How does a protein grip a surface that is both oily and polar? This site on an archaeal DUF5655 domain-containing protein sets hydrophobic helix and strand residues beside loops bearing charges and hydrogen-bonding groups. Our binder is a nanobody. Every complex here is a computed model, and every binding outcome is a prediction drawn from those models.

Target: MGKFGEGVRTSPTDTYLSILKGGKKFAVVQATSNRLDIGIKLKGVPAKGRFEDSGPWKGMVTHRVRISDPKQIDAELFTWLKQAYDKA

Starting nanobody: QVQLQESGGGLVQAGGSLRLSCAASGTIDYILTMGWYRQAPGKERELVAGILFRGFTFYADSVKGRFTISRDNAKNTVYLQMNSLKPEDTAVYYCAVNLWRRGGGSGIKRYWGQGTQVTVSS

Co-folded model of the target and the binder:
């Protein structure tokens, strides 16, 4: 992480957590009892592997990472989040 | 299910420092955010500082450069180092977390601490 995430805000709802920089959403987090889904706004990066097309969140974010185990919250995910933060 | 234990508040003279702690315990798969809010009498509760995931920190403009937030992931504990305190920082400070817990129903779960008084005298 280069920066301390300046300008980041979180906006929780009953169903998901929005992550914003300067009022612009760059990620979302939604939980079910079995899965954590992280939507990421990173235009121009092709979907590959765990970095999937956004599915039901098309228009709000560009990609989705599905997490079924806390160990899947890892350095690769944080790289995508950092990239989205930097472009927001 | 989840308990937050806050500590570190008190009375301090302007220019002084305090360190707040908040430890989360209970049934937790992952803590998404940990942070601090404050509420002065007659005012709305406002964000002070937070950590998203392991490293995205954020601060209210009024505390930037004076306060530093950090966390100890092994202990599920967040700290707020408050330096150069001003009378305007006087408030009840609340720890807050948003977390994921498998098997506990849908949605991200939000918890608040009981609050700790910080009083900064002139």
């Amino acid at each position: 992480m280069g920066k301390f995430g300046e300008g980041v805000r979180t906006s929780p709802t009953d169903t998901y957590l929005s992550i914003l920089k300067g009022g612009k959403k760059f990620a979302v987090v939604q939980a079910t009892s079995n899965r954590l889904d992280i939507g990421i706004k990173l235009k121009g990066v092709p979907a590959k592997g765990r970095f999937e097309d956004s599915g039901p969140w098309k228009g709000m974010v560009t990609h989705r990472v599905r997490i079924s185990d806390p160990k899947q919250i890892d350095a690769e995910l944080f790289t995508w989040l950092k990239q989205a933060y930097d472009k927001a | 299910q989840v308990q937050l234990q806050e500590s570190g508040g008190g009375l301090v003279q302007a220019g002084g420092s305090l360190r707040l702690s908040c430890a989360a315990s209970g049934t937790i798969d992952y803590i998404l955010t940990m942070g601090w809010y404050r509420q002065a009498p007659g005012k709305e509760r406002e964000l002070v500082a937070g950590i998203l995931f392991r490293g995205f920190t954020f601060y209210a403009d009024s505390v930037k450069g004076r306060f530093t937030i950090s966390r100890d992931n092994a202990k599920n504990t967040v700290y707020l180092q408050m330096n150069s305190l001003k009378p305007e920082d006087t408030a009840v400070y609340y720890c807050a977390v948003n977390l994921w817990r498998r098997g506990g129903g849908s949605g991200i779960k939000r918890y608040w601490g009981q609050g700790t008084q910080v009083t900064v005298s002139s």

Numbering is sequential along each chain, with no antibody scheme. Each mutant swaps residues in the template, the best binder so far, and is compared with it.

## Mutant 1

Following L32T/F56I, the target is predicted to be bound far worse than by the template. In the template, CDR1's Leu32 rests on target Val29, and CDR2's Phe56 on target Met1 and Leu81. Both swaps shrink a hydrophobic side chain, but the mutant has no reliable pose to show which matters.

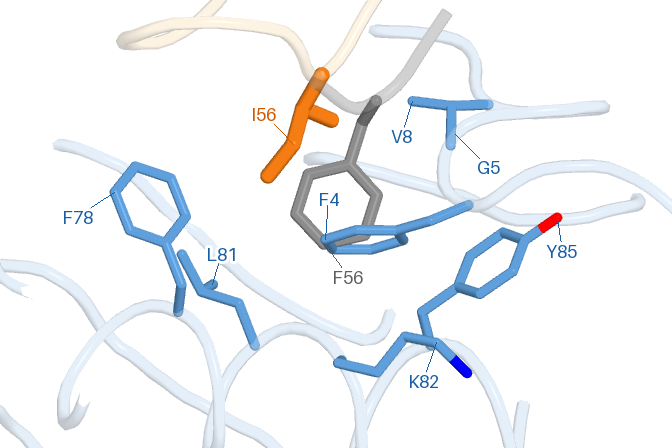
F56I near target Phe4, Phe78 and Leu81, with the old side chain gray, the new one orange and target residues blue. In every panel, a dashed line is a polar contact in that particular model; a bond that most other predictions lack is treated as absent in the text.

## Mutant 2

L52H/I108P likely makes a much looser binder. Leu52 meets target Ile19, while CDR3's Ile108 covers target Tyr16, Leu17 and Val29. The mutant cannot be placed confidently; histidine may be too polar here, or proline may distort the loop.

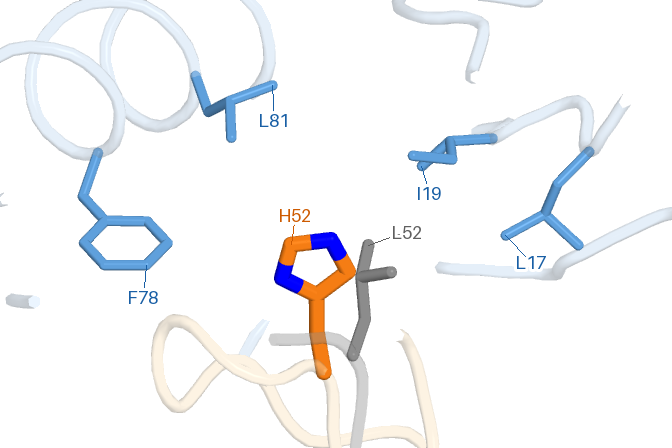
L52H, overlaid on the template's pose, near target Leu17 and Ile19.

## Mutant 3

The modelled interaction with the Y30A/N98D variant suffers. Binder Tyr30 lies against target Ile73, whereas alanine only grazes target Pro70. Asp98, like Asn98, merely brushes target Pro12 and Leu17. Losing the ring's packing, or bringing a charge near nonpolar residues, could explain the decline.

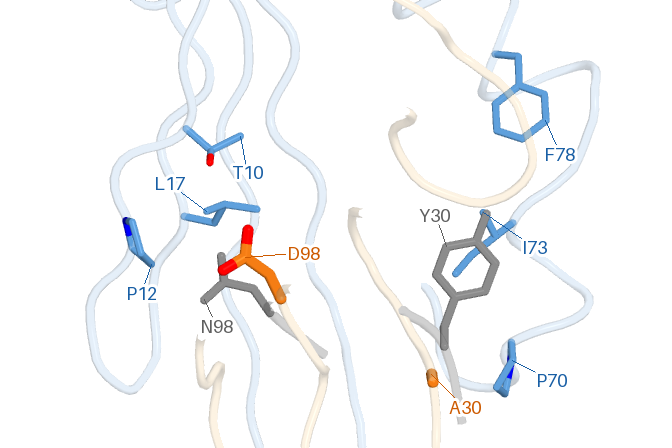
Y30A/N98D with target Pro12, Leu17, Pro70 and Ile73.

## Mutant 4

Y30H/F53R greatly weakens predicted affinity, leaving no dependable pose. Besides altering the contact with target Ile73, it replaces CDR2's Phe53, which nestles among target Ile38, Phe78 and Leu81. Burying arginine's charge there is probably costly.

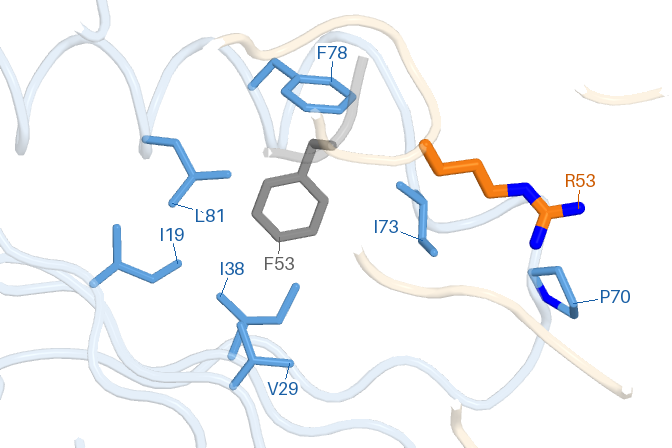
F53R among target Ile38, Phe78 and Leu81.

## Mutant 5

In a word, the prediction for D29F/L52T is worse, and by far. Binder Asp29 touches target Pro70, and Leu52 touches target Ile19. No convincing pose emerges. As in mutant 2, position 52 turns more polar, a plausible but unisolated cause.

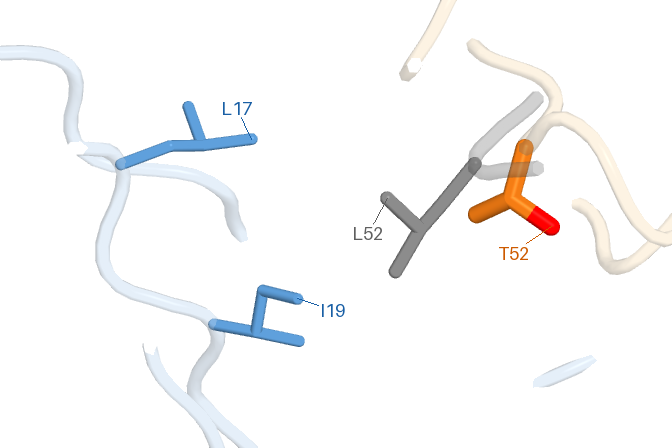
L52T, overlaid on the template's pose, beside target Leu17 and Ile19.

## Mutant 6

After T57I/I108F, we expect the target to be bound less well. Position 57 barely reaches the target either way. Phe108 keeps isoleucine's partners, adds target Thr15 and Ala31, and makes a backbone hydrogen bond with target Asp14. Elsewhere, binder Trp100 loses target Asp69. The contacts do not readily explain this decline.

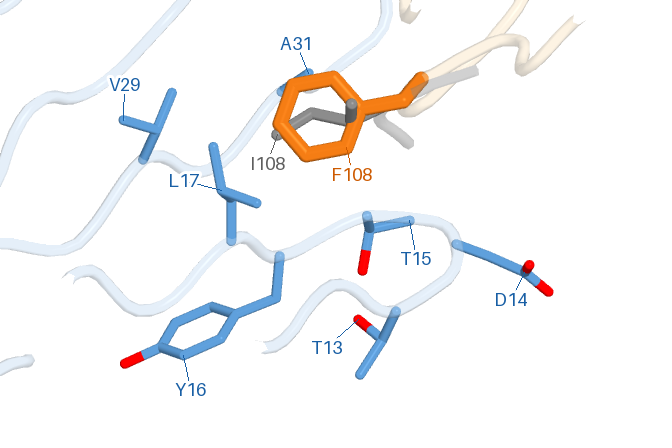
I108F with target Asp14, Thr15, Tyr16, Leu17, Val29 and Ala31.

## Mutant 7

L32K/F58T likely loosens binding greatly, and the pose becomes uncertain. Lysine brings a charge to the leucine's place beside target Val29, while threonine removes the CDR2 ring lying over target Val8 and Thr10. Either could spoil the packing.

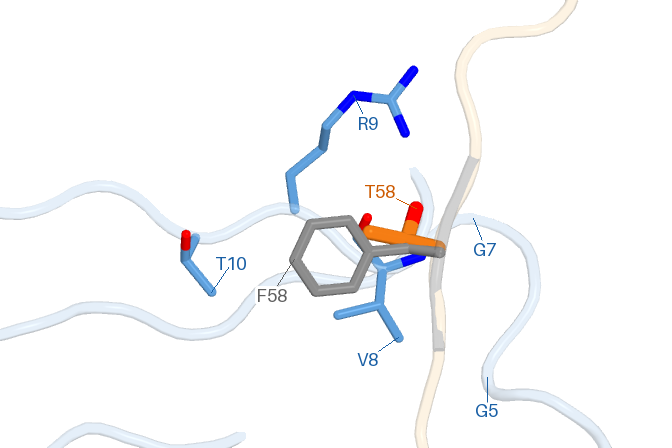
F58T, overlaid on the template's pose, near target Val8 and Thr10.

## Mutant 8

The computed interaction suffers with L32V/F56Y. Val32 still reaches target Val29, but Tyr56 trades target Met1 and Leu81 for Phe4. In CDR3, Arg102 loses target Pro70, and Trp100 loses target Asp69 while gaining Ala31 and Thr32. Neither swap can be singled out.

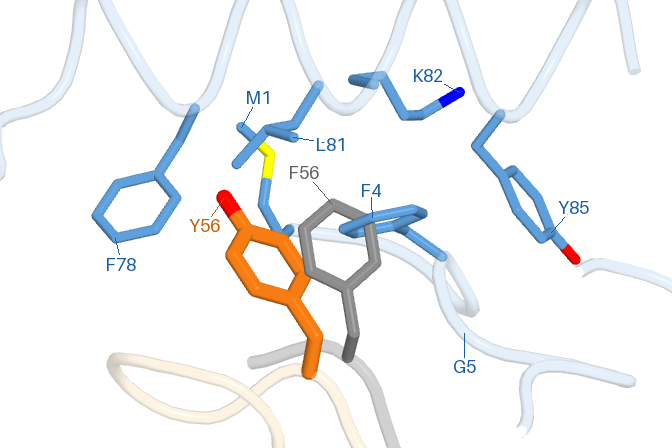
F56Y near target Met1, Phe4 and Leu81.

## Mutant 9

F53V/G105K sharply lowers predicted affinity. Val53 touches target Ile73 and Phe78 but misses phenylalanine's partners Ile38 and Leu81. Lys105 finds no steady partner, where glycine skims target Thr32 and Ser33. The pose shifts, and binder Leu52 leaves target Ile19. Valine seems too small for this hollow.

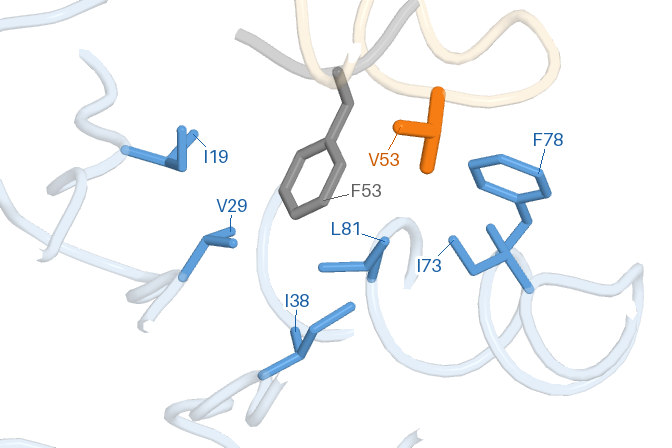
F53V with target Ile38, Ile73, Phe78 and Leu81.

## Mutant 10

The one-word forecast for T33S/G107H is neutral. Binder position 33 remains marginal. Gly107 pairs its backbone with target Ala31; His107 instead pairs with target Asp14 and leans on Ala31, Thr32 and Ser33. The pose moves and binder Trp100 loses target Ile67 and Asp69, so gains may offset losses. The template stays.

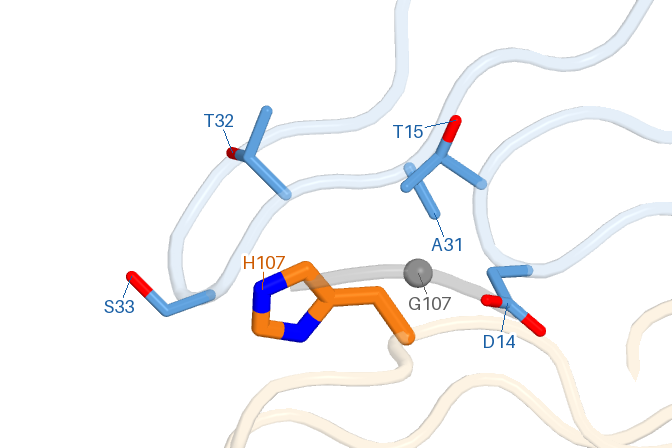
G107H beside target Asp14, Ala31, Thr32 and Ser33.

## Mutant 11

With F58L/W100I, the target is expected to be bound far worse. Binder Trp100 spans target Arg35, Leu36, Ile67, Asp69 and Pro70, a breadth isoleucine can hardly match. The ring over target Val8 goes too, and no trustworthy pose remains.

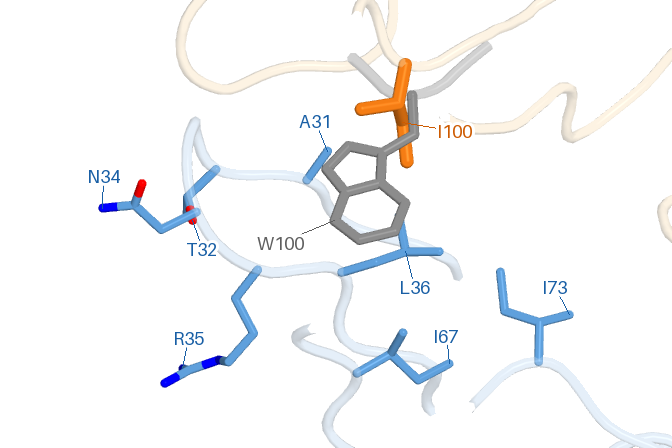
W100I, overlaid on the template's pose, near target Arg35, Leu36 and Ile67.

## Mutant 12

T33G/F53Y likely gives a far looser binder, with no settled pose. Binder Thr33 only skirts target Thr10 and Leu17, but glycine could make CDR1 floppier. Tyr53 brings a hydroxyl to phenylalanine's oily seat, where it may lack a hydrogen-bond partner.

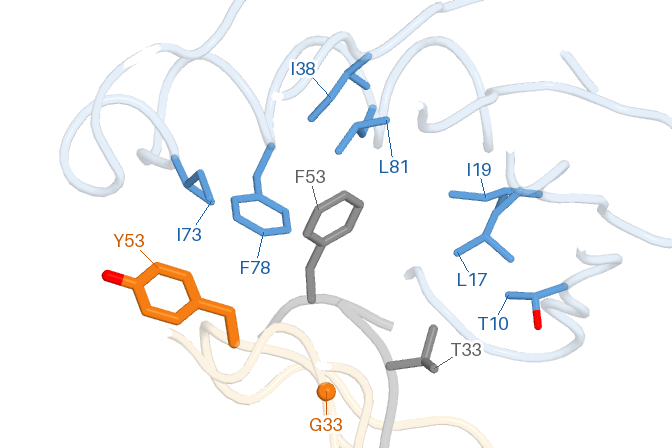
F53Y/T33G with target Thr10, Leu17, Ile38, Phe78 and Leu81.

## Mutant 13

The predicted interaction suffers badly with D29M/W100I. Met29 lacks aspartate's contact with target Pro70, and Ile100 meets only target Ala31. The pose shifts, breaking hydrogen bonds from binder Arg102 and Gly103 to the backbones of target Ser68 and Ser33, respectively. With mutant 11, this suggests that tryptophan anchors CDR3.

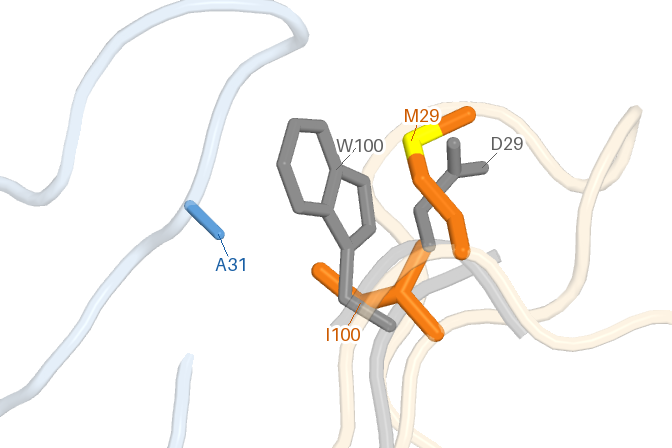
W100I/D29M near target Ala31, with the template overlaid on the new pose.

## Mutant 14

F53L/S106M greatly reduces expected affinity and yields no credible pose. Leucine is hydrophobic but lacks the broad ring that sits against target Phe78. Methionine might also crowd target Thr32, which the small Ser106 touches.

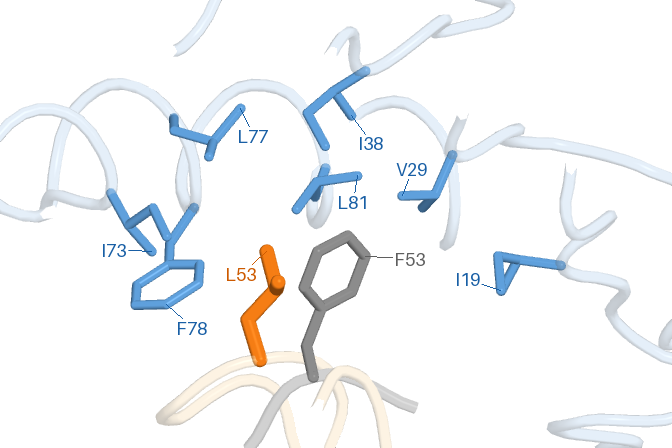
F53L among target Ile38, Phe78 and Leu81.

## Mutant 15

Summed up in a word, G55R/S106A is predicted to be better. Binder Gly55 has no steady contact, whereas Arg55 lies against target Phe78; arginine's long chain and flat, charged tip suit an aromatic neighbor. Ala106 gives up serine's hold on target Thr32 and just grazes Asp14, and binder Gly107 loses its bond to target Ala31. The new packing may outweigh these losses, though neither swap is tested alone. This becomes the template.

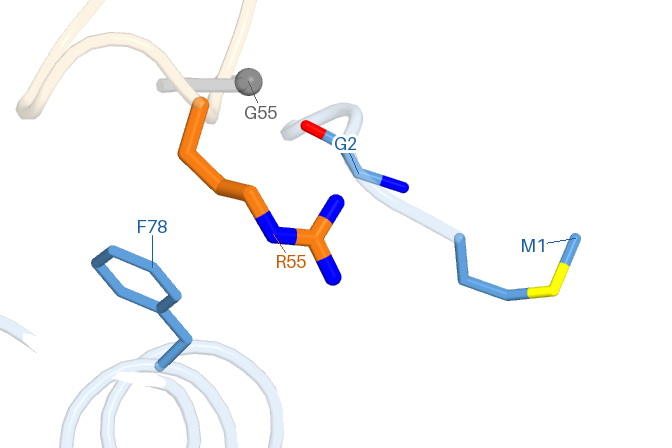
G55R beside target Phe78.

## Mutant 16

Following F56Y/F58Y, the target is predicted to be bound better than by the new template. Tyr56 keeps target Phe4 and Phe78 but sheds Gly2 and Leu81; Tyr58 keeps target Val8 but sheds Thr10. Elsewhere, binder Phe53 regains target Ile38 and Trp100 regains target Asp69, so the anchors may sit better. F56Y also appears in the weaker mutant 8, so its companions seem to matter. Both swaps carry forward.

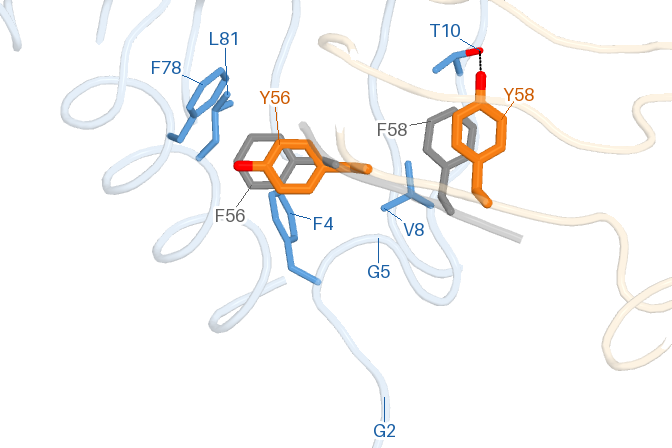
F56Y/F58Y with target Phe4, Val8, Thr10 and Phe78.

## Mutant 17

Y56I/N98H likely makes a tighter binder than the template. Ile56 retains tyrosine's partners, target Phe4 and Phe78, so a ring appears unnecessary here. His98 hardly touches target Pro12, and binder Ile108 loses target Tyr16 and Leu17. These contacts leave the gain unexplained. Both swaps are kept, and Ile56's presence here hints that L32T, or the earlier background, hurts mutant 1.

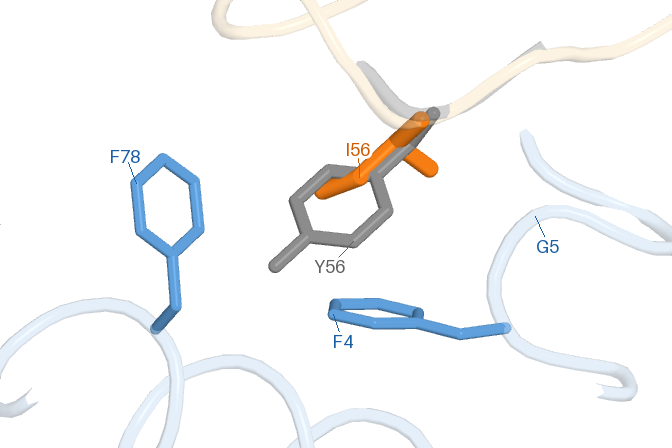
Y56I near target Phe4 and Phe78.

## What the target wants

The best design is mutant 17, carrying G55R/F56I/F58Y/N98H/S106A. It has a confidently modelled interface and is predicted to bind far better than the start.

Final nanobody: QVQLQESGGGLVQAGGSLRLSCAASGTIDYILTMGWYRQAPGKERELVAGILFRRITYYADSVKGRFTISRDNAKNTVYLQMNSLKPEDTAVYYCAVHLWRRGGGAGIKRYWGQGTQVTVSS

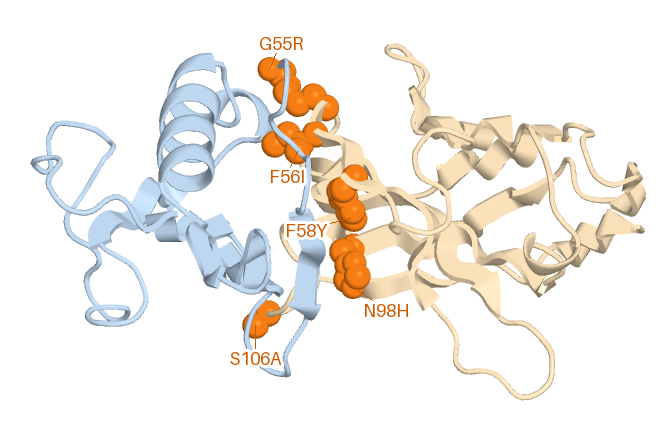
The final complex, with the target pale blue, the binder pale orange and the changed side chains as orange spheres.

The predictions favor keeping two aromatic anchors on the binder: Phe53 among target Ile19, Ile38, Phe78 and Leu81, and Trp100 across target Arg35, Leu36 and Ile67 through Pro70. Around them, they favor hydrophobic Leu32 and Ile108 on target Val29, Leu52 on target Ile19, and Tyr30 on target Ile73. Position 58 does best with a ring over target Val8. Position 56 accepts aromatic or aliphatic side chains, depending on context, and Arg55 adds cover on target Phe78.

Polar contacts line the edges of the final model. Binder Arg102 forms a salt bridge with target Asp69 and a hydrogen bond to Ser68's backbone, framework Lys64 pairs with target Glu6, and binder Gly103 and Gly107 make backbone bonds to target Ser33 and Ala31, respectively.

Since every mutant pairs swaps, individual roles remain inferences. Still, the predictions argue against shrinking either anchor, adding a charge or hydroxyl at binder position 53, and placing polar side chains at positions 32 or 52.